# Substitutions in a minibinder for a Saccharospirillum DNA polymerase

The target was a DNA-directed DNA polymerase from Saccharospirillum, or possibly one domain of it.

Target sequence: MSSALPVWLQPANDRLMLAYRAERLPHAVLIIGRVGDGLHHFGQRLSHQLLCTAATDRPCGQCRACQLVAAGSHPDQRVIEPEGKSETIKVDAIRDIANFMHETAQQGGNKVIRLTRADRMNNNAANALLKMLEEPTANTFLLLETESLSRLLPTVRSRCRLLRLDRPTLEQAQQYLDQHNVTERVEDRLALTAGAPLAAVELTDDTLSAWQERVERFRQERGFSDLAAFIAQQDSDALLTQLMIWIDSAVHQQFHTNTPISNLDAPVVTPLSGLPSTQLFAFRDLIIRLKESLAGQANLNAQLWSEQLASRWLELTSR

Starting binder sequence: SLKEYFKEVFAWGDDYGNEKDRRRLYKIAIKIQKPNKTPEDEEKIAKELDDLLPGFKELARMIR

Computed backbone of the complex, before any changes:
């Protein structure tokens, strides 16, 4: 049984289900939103509602379709996710969808296909999808889910009904955490997740503490060897992501875009915002190069990249 | 002014830009901060911003 939607997602769901009942729901819907705001919960709920056979109040929780969805075994639903170490949706997965779309529904109702990371299609997969987008099949719905509209091919975007999910207000996010019995470090949790309540609920104390420790060490540590050793012990993706957030926040402050700095990051970001943009961008380019290098090898030389990063950070932040 | 136009396009890029767009905007930011720009320099920068903004606006229009 899919969970009830967070309150900020209900209006969009109501609109789509109204369109469905009026026989006006398009065969392909591209849903744009953050995973931490409930993107996948929205897609799963909508799929369940379309598969449910009740006349009203879907999903009903009682019909055969609802039982099959609860068991994770509904034969007329396909969920396509990235595969392998590359985390890519390949053309073969899309071709399997084509066959499925032309089959008769085994339960006699709708068929639903979800692409939960539509931006992860390679070019061949995206091009193969275009034929399906152009040729609607009765009672078959294609739900594409992505956090980034701009990463999809324009030809895919132009063939879908686009739906951008609402983001929660601060009050809605706080209420969501309270409803999930998350009452400690609420401000920090929301700051780290940019106000994304589902992501904020899932943060561990270890993640919060690691983020805080990185703020303190990068703000205060002036010894090359000590900083390099600290960097070498970090999860490289988490650290490089945090550093990227700091640089981007500093640049936004320089141009007065009125983007607030989280209280957690302010001790690092505020000093960075006073540095020349050329130095910030040079460091940002280093972060990008390191992310690309580390993505290619699980056992990349930790001493080399940690020493490079430490040296460049101390150079950037020298008085 | 050019700086105000940049701030507008930069804000659009936050909502609708990919990493490639963001890198272009950061390179433009460097150019805008240089002293002693000629009118030709400013026109070139404005054209770079003109190249980016329509794509952001088109994405926004598609969502509606």
């Amino acid at each position: 049984m899919s969970s009830a939607l967070p309150v900020w997602l209900q209006p969009a769901n109501d609109r789509l289900m109204l369109a469905y009942r009026a026989e006006r729901l398009p065969h392909a819907v591209l849903i744009i939103g953050r995973v931490g705001d409930g993107l996948h919960h929205f897609g799963q709920r909508l799929s369940h509602q379309l598969l449910c056979t009740a006349a009203t109040d879907r999903p009903c929780g009682q019909c055969r379709a609802c039982q099959l969805v609860a068991a994770g075994s509904h034969p007329d639903q396909r969920v396509i996710e990235p595969e392998g170490k590359s985390e890519t949706i390949k053309v073969d997965a899309i071709r399997d969808i084509a066959n499925f779309m032309h089959e008769t529904a085994q339960q006699g109702g709708n068929k639903v296909i979800r692409l939960t990371r539509a931006d992860r299609m390679n070019n061949n997969a995206a091009n193969a999808l275009l034929k399906m987008l152009e040729e609607p099949t009765a009672n078959t719905f294609l739900l594409l889910e992505t956090e980034s509209l701009s990463r999809l091919l324009p030809t895919v975007r132009s063939r879908c009904r686009l739906l951008r999910l609402d983001r929660p207000t601060l009050e809605q996010a706080q209420q969501y955490l309270d409803q999930h019995n998350v009452t400690e470090r609420v401000e920090d949790r929301l700051a780290l997740t940019a106000g994304a309540p589902l992501a904020a609920v899932e943060l561990t104390d270890d993640t919060l503490s690691a983020w805080q420790e990185r703020v303190e060490r990068f703000r205060q540590e002036r010894g090359f060897s000590d900083l390099a050793a600290f960097i070498a012990q970090q999860d490289s993706d988490a650290l490089l992501t945090q550093l990227m957030i700091w640089i981007d926040s500093a640049v936004h402050q320089q141009f007065h875009t009125n983007t607030p700095i989280s209280n957690l990051d302010a001790p690092v970001v505020t000093p960075l915002s006073g540095l020349p943009s050329t130095q910030l961008f040079a460091f940002r380019d280093l972060i990008i190069r390191l992310k690309e290098s580390l993505a290619g090898q699980a056992n990349l030389n930790a001493q080399l990249w940690s020493e490079q990063l430490a040296s460049r950070w101390l150079e950037l932040t020298s008085r | 002014s050019l700086k105000e136009y940049f701030k507008e396009v930069f804000a659009w890029g936050d909502d609708y830009g990919n990493e490639k767009d963001r890198r272009r905007l950061y390179k433009i930011a460097i150019k805008i901060q240089k002293p002693n720009k000629t009118p030709e320099d400013e026109e070139k920068i404005a054209k770079e911003l003109d190249d980016l903004l329509p794509g952001f606006k088109e994405l926004a229009r598609m969502i509606r």

All structures and changes in binding were predicted by computation, not measured in the lab.

## Step 1

The first substitution was N to D at binder position 18, and predicted binding was stronger than that of the starting design. The original binder could not be placed reliably on the target, whereas D18, in a loop, grazed target S150 and R151. A negative charge near that arginine may have helped. This variant became the incumbent, the design to beat.

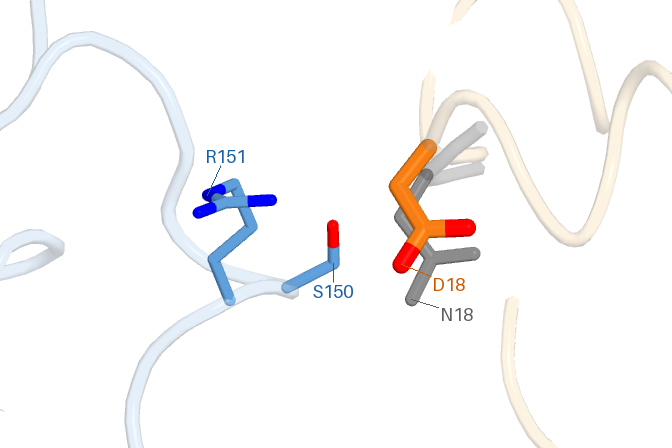
N to D at position 18, with the old side chain gray, the new one orange, and target S150 and R151 blue. Only one of the repeated predictions is pictured each time, with dashes for its possible hydrogen bonds; a bond that most other predictions lack is treated as absent in the text.

## Step 2

With K to T at position 3 and K to E at position 44, the modelled grip was no tighter or looser than before. Neither position touched the target consistently in either form, which probably explained the indifference. The incumbent stayed.

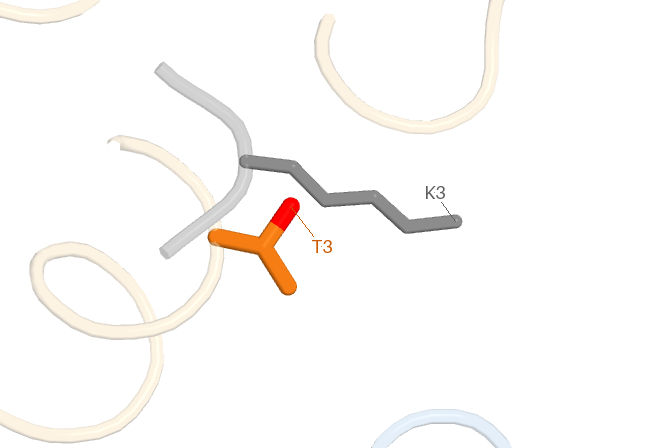
K to T at position 3, with no target residue near enough to draw.

## Step 3

The variant with F to L at position 10 looked like a better binder in the prediction, and became the incumbent. F10 had rested against target H252 and H256, while L10 kept only H252. Binder K7 gained a hydrogen bond to the backbone of target H256 and contact with T257, and binder R22 met target R284. The smaller side chain may have let its helix settle more favorably.

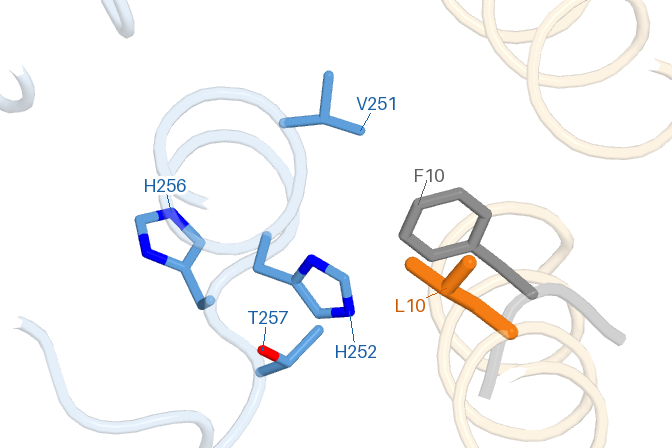
F to L at position 10, beside target V251, H252, H256 and T257.

## Step 4

After I to Y at position 30, predicted recognition of the target was poorer than the incumbent's. The tyrosine kept isoleucine's contacts with target T278 and F281 but lost S277, and binder R23 lost its salt bridge to target D285. The bulky ring may have displaced the second helix. It was not kept.

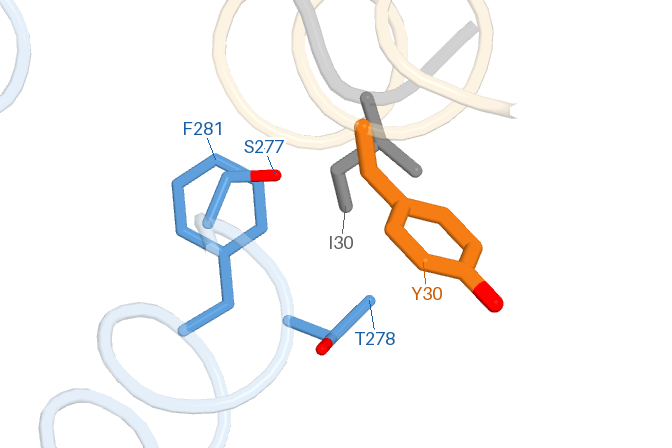
I to Y at position 30, beside target S277, T278 and F281.

## Step 5

With R to I at position 22 and M to E at position 62, the binder was expected to bind about as tightly. I22 removed a positive charge near target R284 but only brushed that residue. E62 traded methionine's packing against target R157 and L162 for a salt bridge to R157. Gains and losses may have cancelled, and the incumbent stayed.

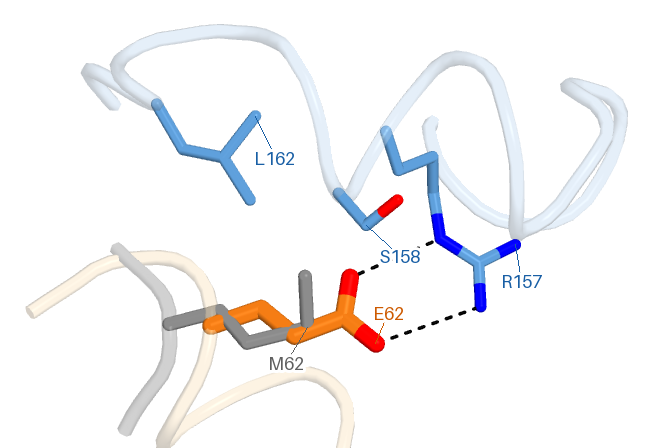
M to E at position 62, beside target R157, S158 and L162.

## Step 6

Given Y to F at position 26 and M to E at position 62, predicted binding improved, and both were kept. Lacking the hydroxyl, F26 gave up a hydrogen bond and packing with target D248, retained V251, F281 and R284, and reached the hydrophobic I247 and L280. E62 again paired with target R157. Binder K7 and I32 gained contact with target F255, while binder R22 left target R284. A nonpolar ring plausibly suited this patch, though neither substitution was tested alone.

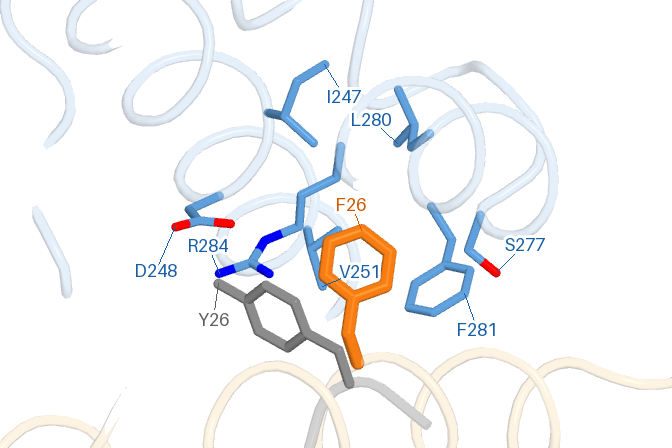
Y to F at position 26, among target I247, D248, V251, L280, F281 and R284.

## Step 7

Next came F to V at position 6 and E to M at position 62, and computed binding was far weaker than the incumbent's. V6 still touched target F255, while M62 exchanged the salt bridge to target R157 for packing against L162. Binder F26 and I30 lost some contacts, although L10, D15 and D21 gained others. The missing charge pair, the missing aromatic ring or both could have been responsible. The variant was dropped.

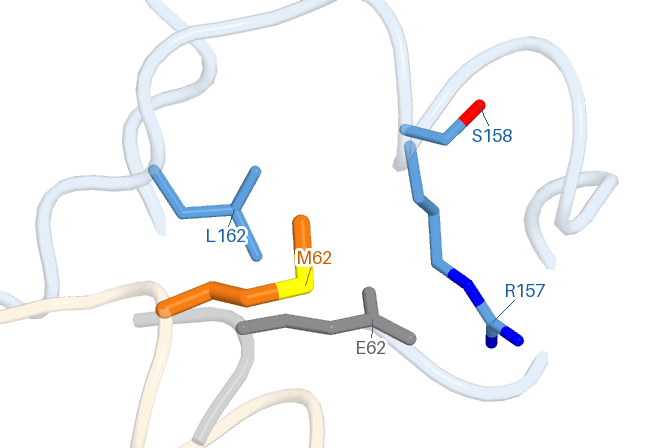
E to M at position 62, beside target R157, S158 and L162.

## Step 8

With K to M at position 27 and I to S at position 32, the predicted grip was far looser than before. K27 had leaned on target F281, and binder I32 on target F255. The variant could not be positioned reliably, so no new contacts could explain the result, though a small polar serine would be a poor partner for a phenylalanine. The incumbent stayed.

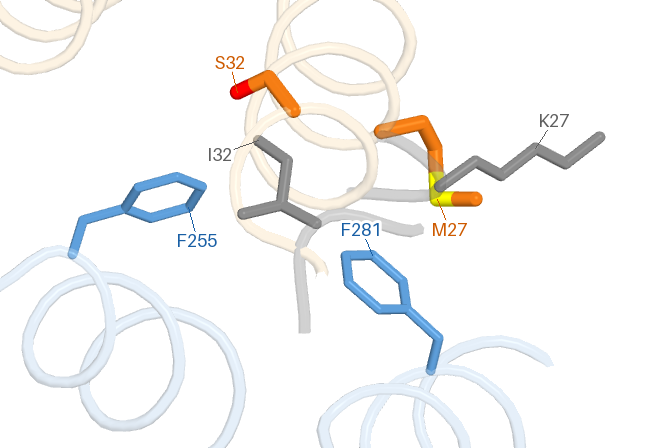
K to M at position 27 and I to S at position 32, with target F255 and F281.

## Step 9

The variant with D to E at position 15 and I to G at position 30 looked like a better binder in the prediction, and became the incumbent. D15 had only skimmed target R164, whereas glutamate, one carbon longer, formed a salt bridge with it. G30 lost target F281 and scarcely touched S277 and T278. Binder F26 shifted from target I247, L280 and F281 to D248 and H252, and binder R22 again approached target R284. Either the longer reach or the reduced bulk could have helped.

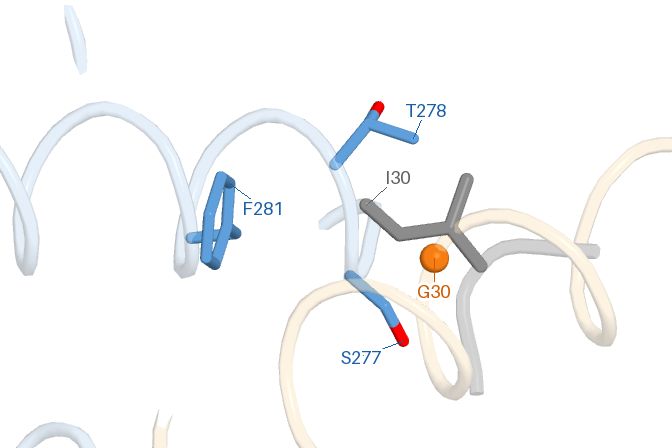
I to G at position 30, beside target S277, T278 and F281.

## Step 10

After I to L at position 63, predicted recognition roughly equalled the incumbent's. Leucine kept the contacts with target L149 and R164 and added L162, without a clear benefit. It was not adopted at this step.

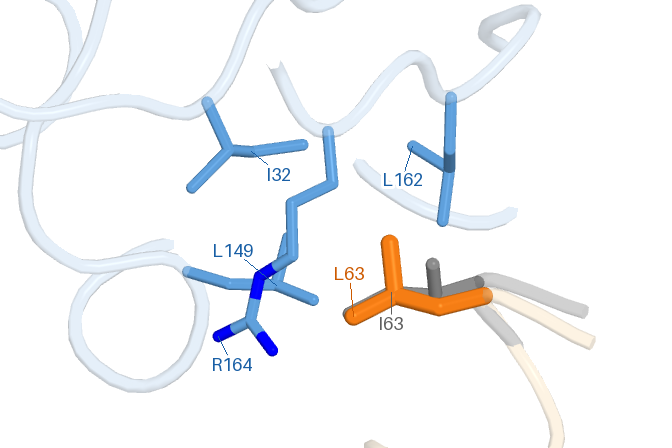
I to L at position 63, beside target I32, L149, L162 and R164.

## Step 11

With K to R at position 7, the binder was expected to bind about as tightly. Lysine's hydrogen bond to the backbone of target H256 and packing against T257 gave way to glancing contacts with those residues and F255. This suggested that the bond was dispensable, but K7 stayed.

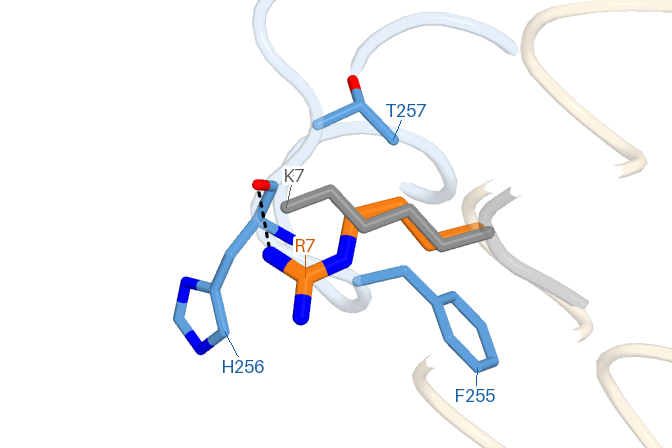
K to R at position 7, beside target F255, H256 and T257.

## Step 12

Given I to L at position 28 and Q to R at position 33, expected binding was essentially unaltered. Position 28 made no lasting target contact in either form. Q33 had touched target F255 and S277, while R33 lay against Q254 and F255 and hydrogen-bonded to S277. The added contacts brought no evident gain, and neither substitution was kept.

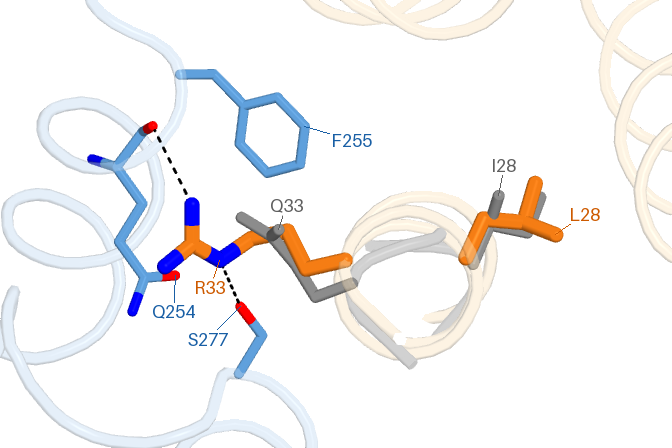
Q to R at position 33 and I to L at position 28, with target Q254, F255 and S277.

## Step 13

This variant combined D to K at position 18 with R to H at position 22, and its predicted binding was weaker than the incumbent's. K18 touched target S150 and R151 more fully and hydrogen-bonded to the S150 backbone, but placed a positive charge beside an arginine. H22 eased the like-charge encounter with target R284, yet lost the salt bridge R22 had made to target D248. Either electrostatic cost might have outweighed the gains. Both were discarded.

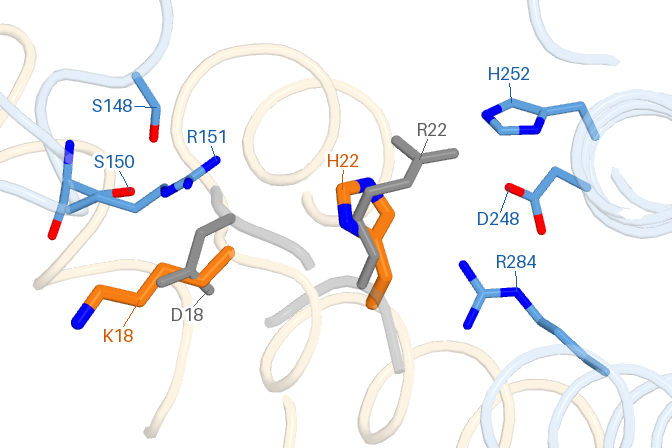
D to K at position 18 and R to H at position 22, with target S150, R151, D248 and R284.

## Step 14

With K to I at position 27 and L to K at position 59, the modelled grip was far looser than before. I27 still touched target F281, whereas K59 kept target S150 but lost L149. Putting a charge at a hydrophobic contact was a plausible cause, but K27 had also been replaced in the steep decline of step 8, so its loss may have mattered too. The incumbent stayed.

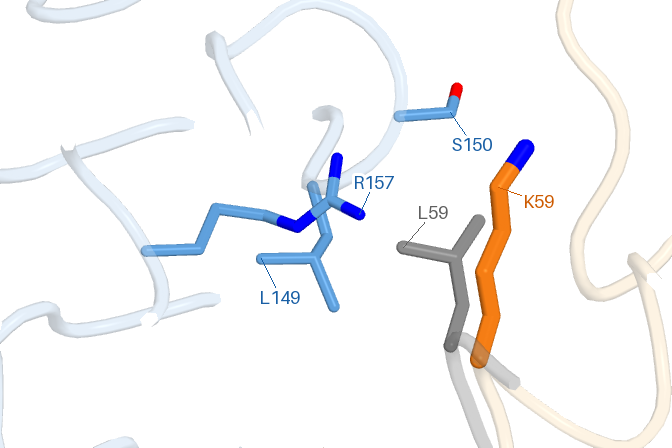
L to K at position 59, beside target L149, S150 and R157.

## Step 15

The variant with L to F at position 10 and F to Y at position 26 looked like a worse binder in the prediction, and was dropped. F10 touched target F255 as well as H252, while binder I32 lost F255. Y26 recovered its hydrogen bond to target D248 and exchanged H252 for F281. Consistent with steps 3 and 6, the larger original residues seemed to fit less well, at least together.

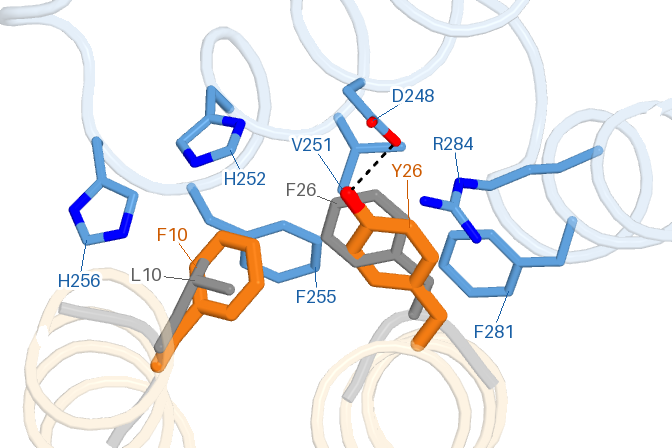
F to Y at position 26 and L to F at position 10, with target D248, H252, F255 and F281.

## Step 16

After I to V at position 32 and I to L at position 63, predicted recognition improved over the incumbent's, and both were kept. V32 preserved the contact with target F255, and L63 again added target L162 to L149 and R164. Because L63 alone had made little difference in step 10, the smaller valine probably supplied the gain, by itself or in concert with leucine. The contacts did not show why.

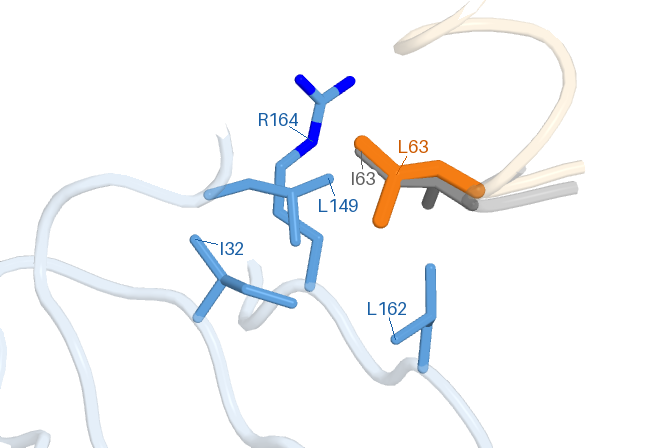
I to L at position 63, near target I32, L149, L162 and R164.

## Step 17

With L to A at position 63, the binder was expected to bind less tightly. Alanine still touched target R164 but lost L149 and L162, suggesting that this hydrophobic patch needed a longer side chain. L63 stayed.

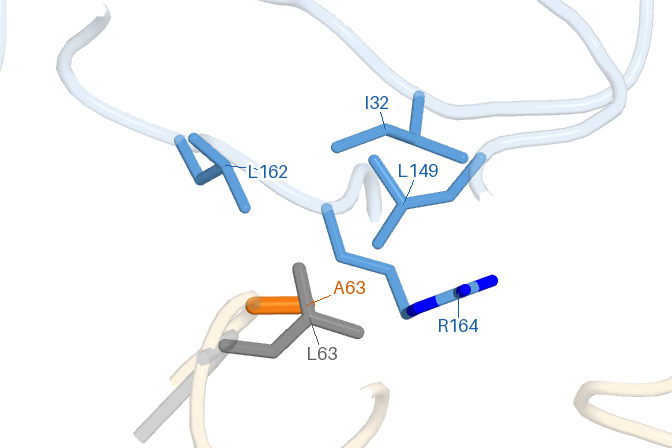
L to A at position 63, beside target I32, L149, L162 and R164.

## The final design and what the target favored

The best design came from step 16 and was predicted to bind far better than the start, with a confidently modelled interface. Its new residues were L10, E15, D18, F26, G30, V32, E62 and L63.

Final binder sequence: SLKEYFKEVLAWGDEYGDEKDRRRLFKIAGKVQKPNKTPEDEEKIAKELDDLLPGFKELARELR

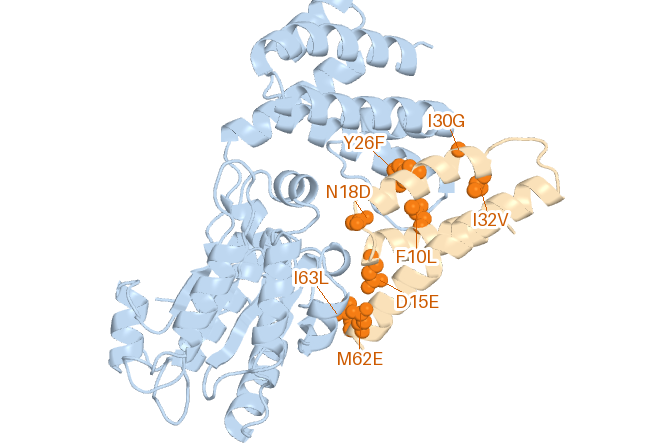
The final complex, with the target pale blue, the binder pale orange, and side chains that differ from the start as orange spheres.

The predictions favored nonpolar side chains on two target patches. Binder F6, L10, F26, A29 and V32 covered the region around target V251, H252 and F255, while binder L59 and L63 covered that around target L149 and L162. Modest size seemed preferable at binder positions 10, 30 and 32.

They also favored acidic residues facing the target's arginines: E15 at R164, D18 near R151, E19 at R284 and E62 at R157, although only D18 was tested alone. Binder R23 supplied the reverse pairing with target D285, and binder K27 rested on target F281.

The predictions argued against tyrosine at binder position 30 and alanine at 63. Paired substitutions suggested, less certainly, avoiding valine at 6, tyrosine at 26, serine at 32, histidine at 22, lysine at 18 or 59, and the loss of K27 or E62.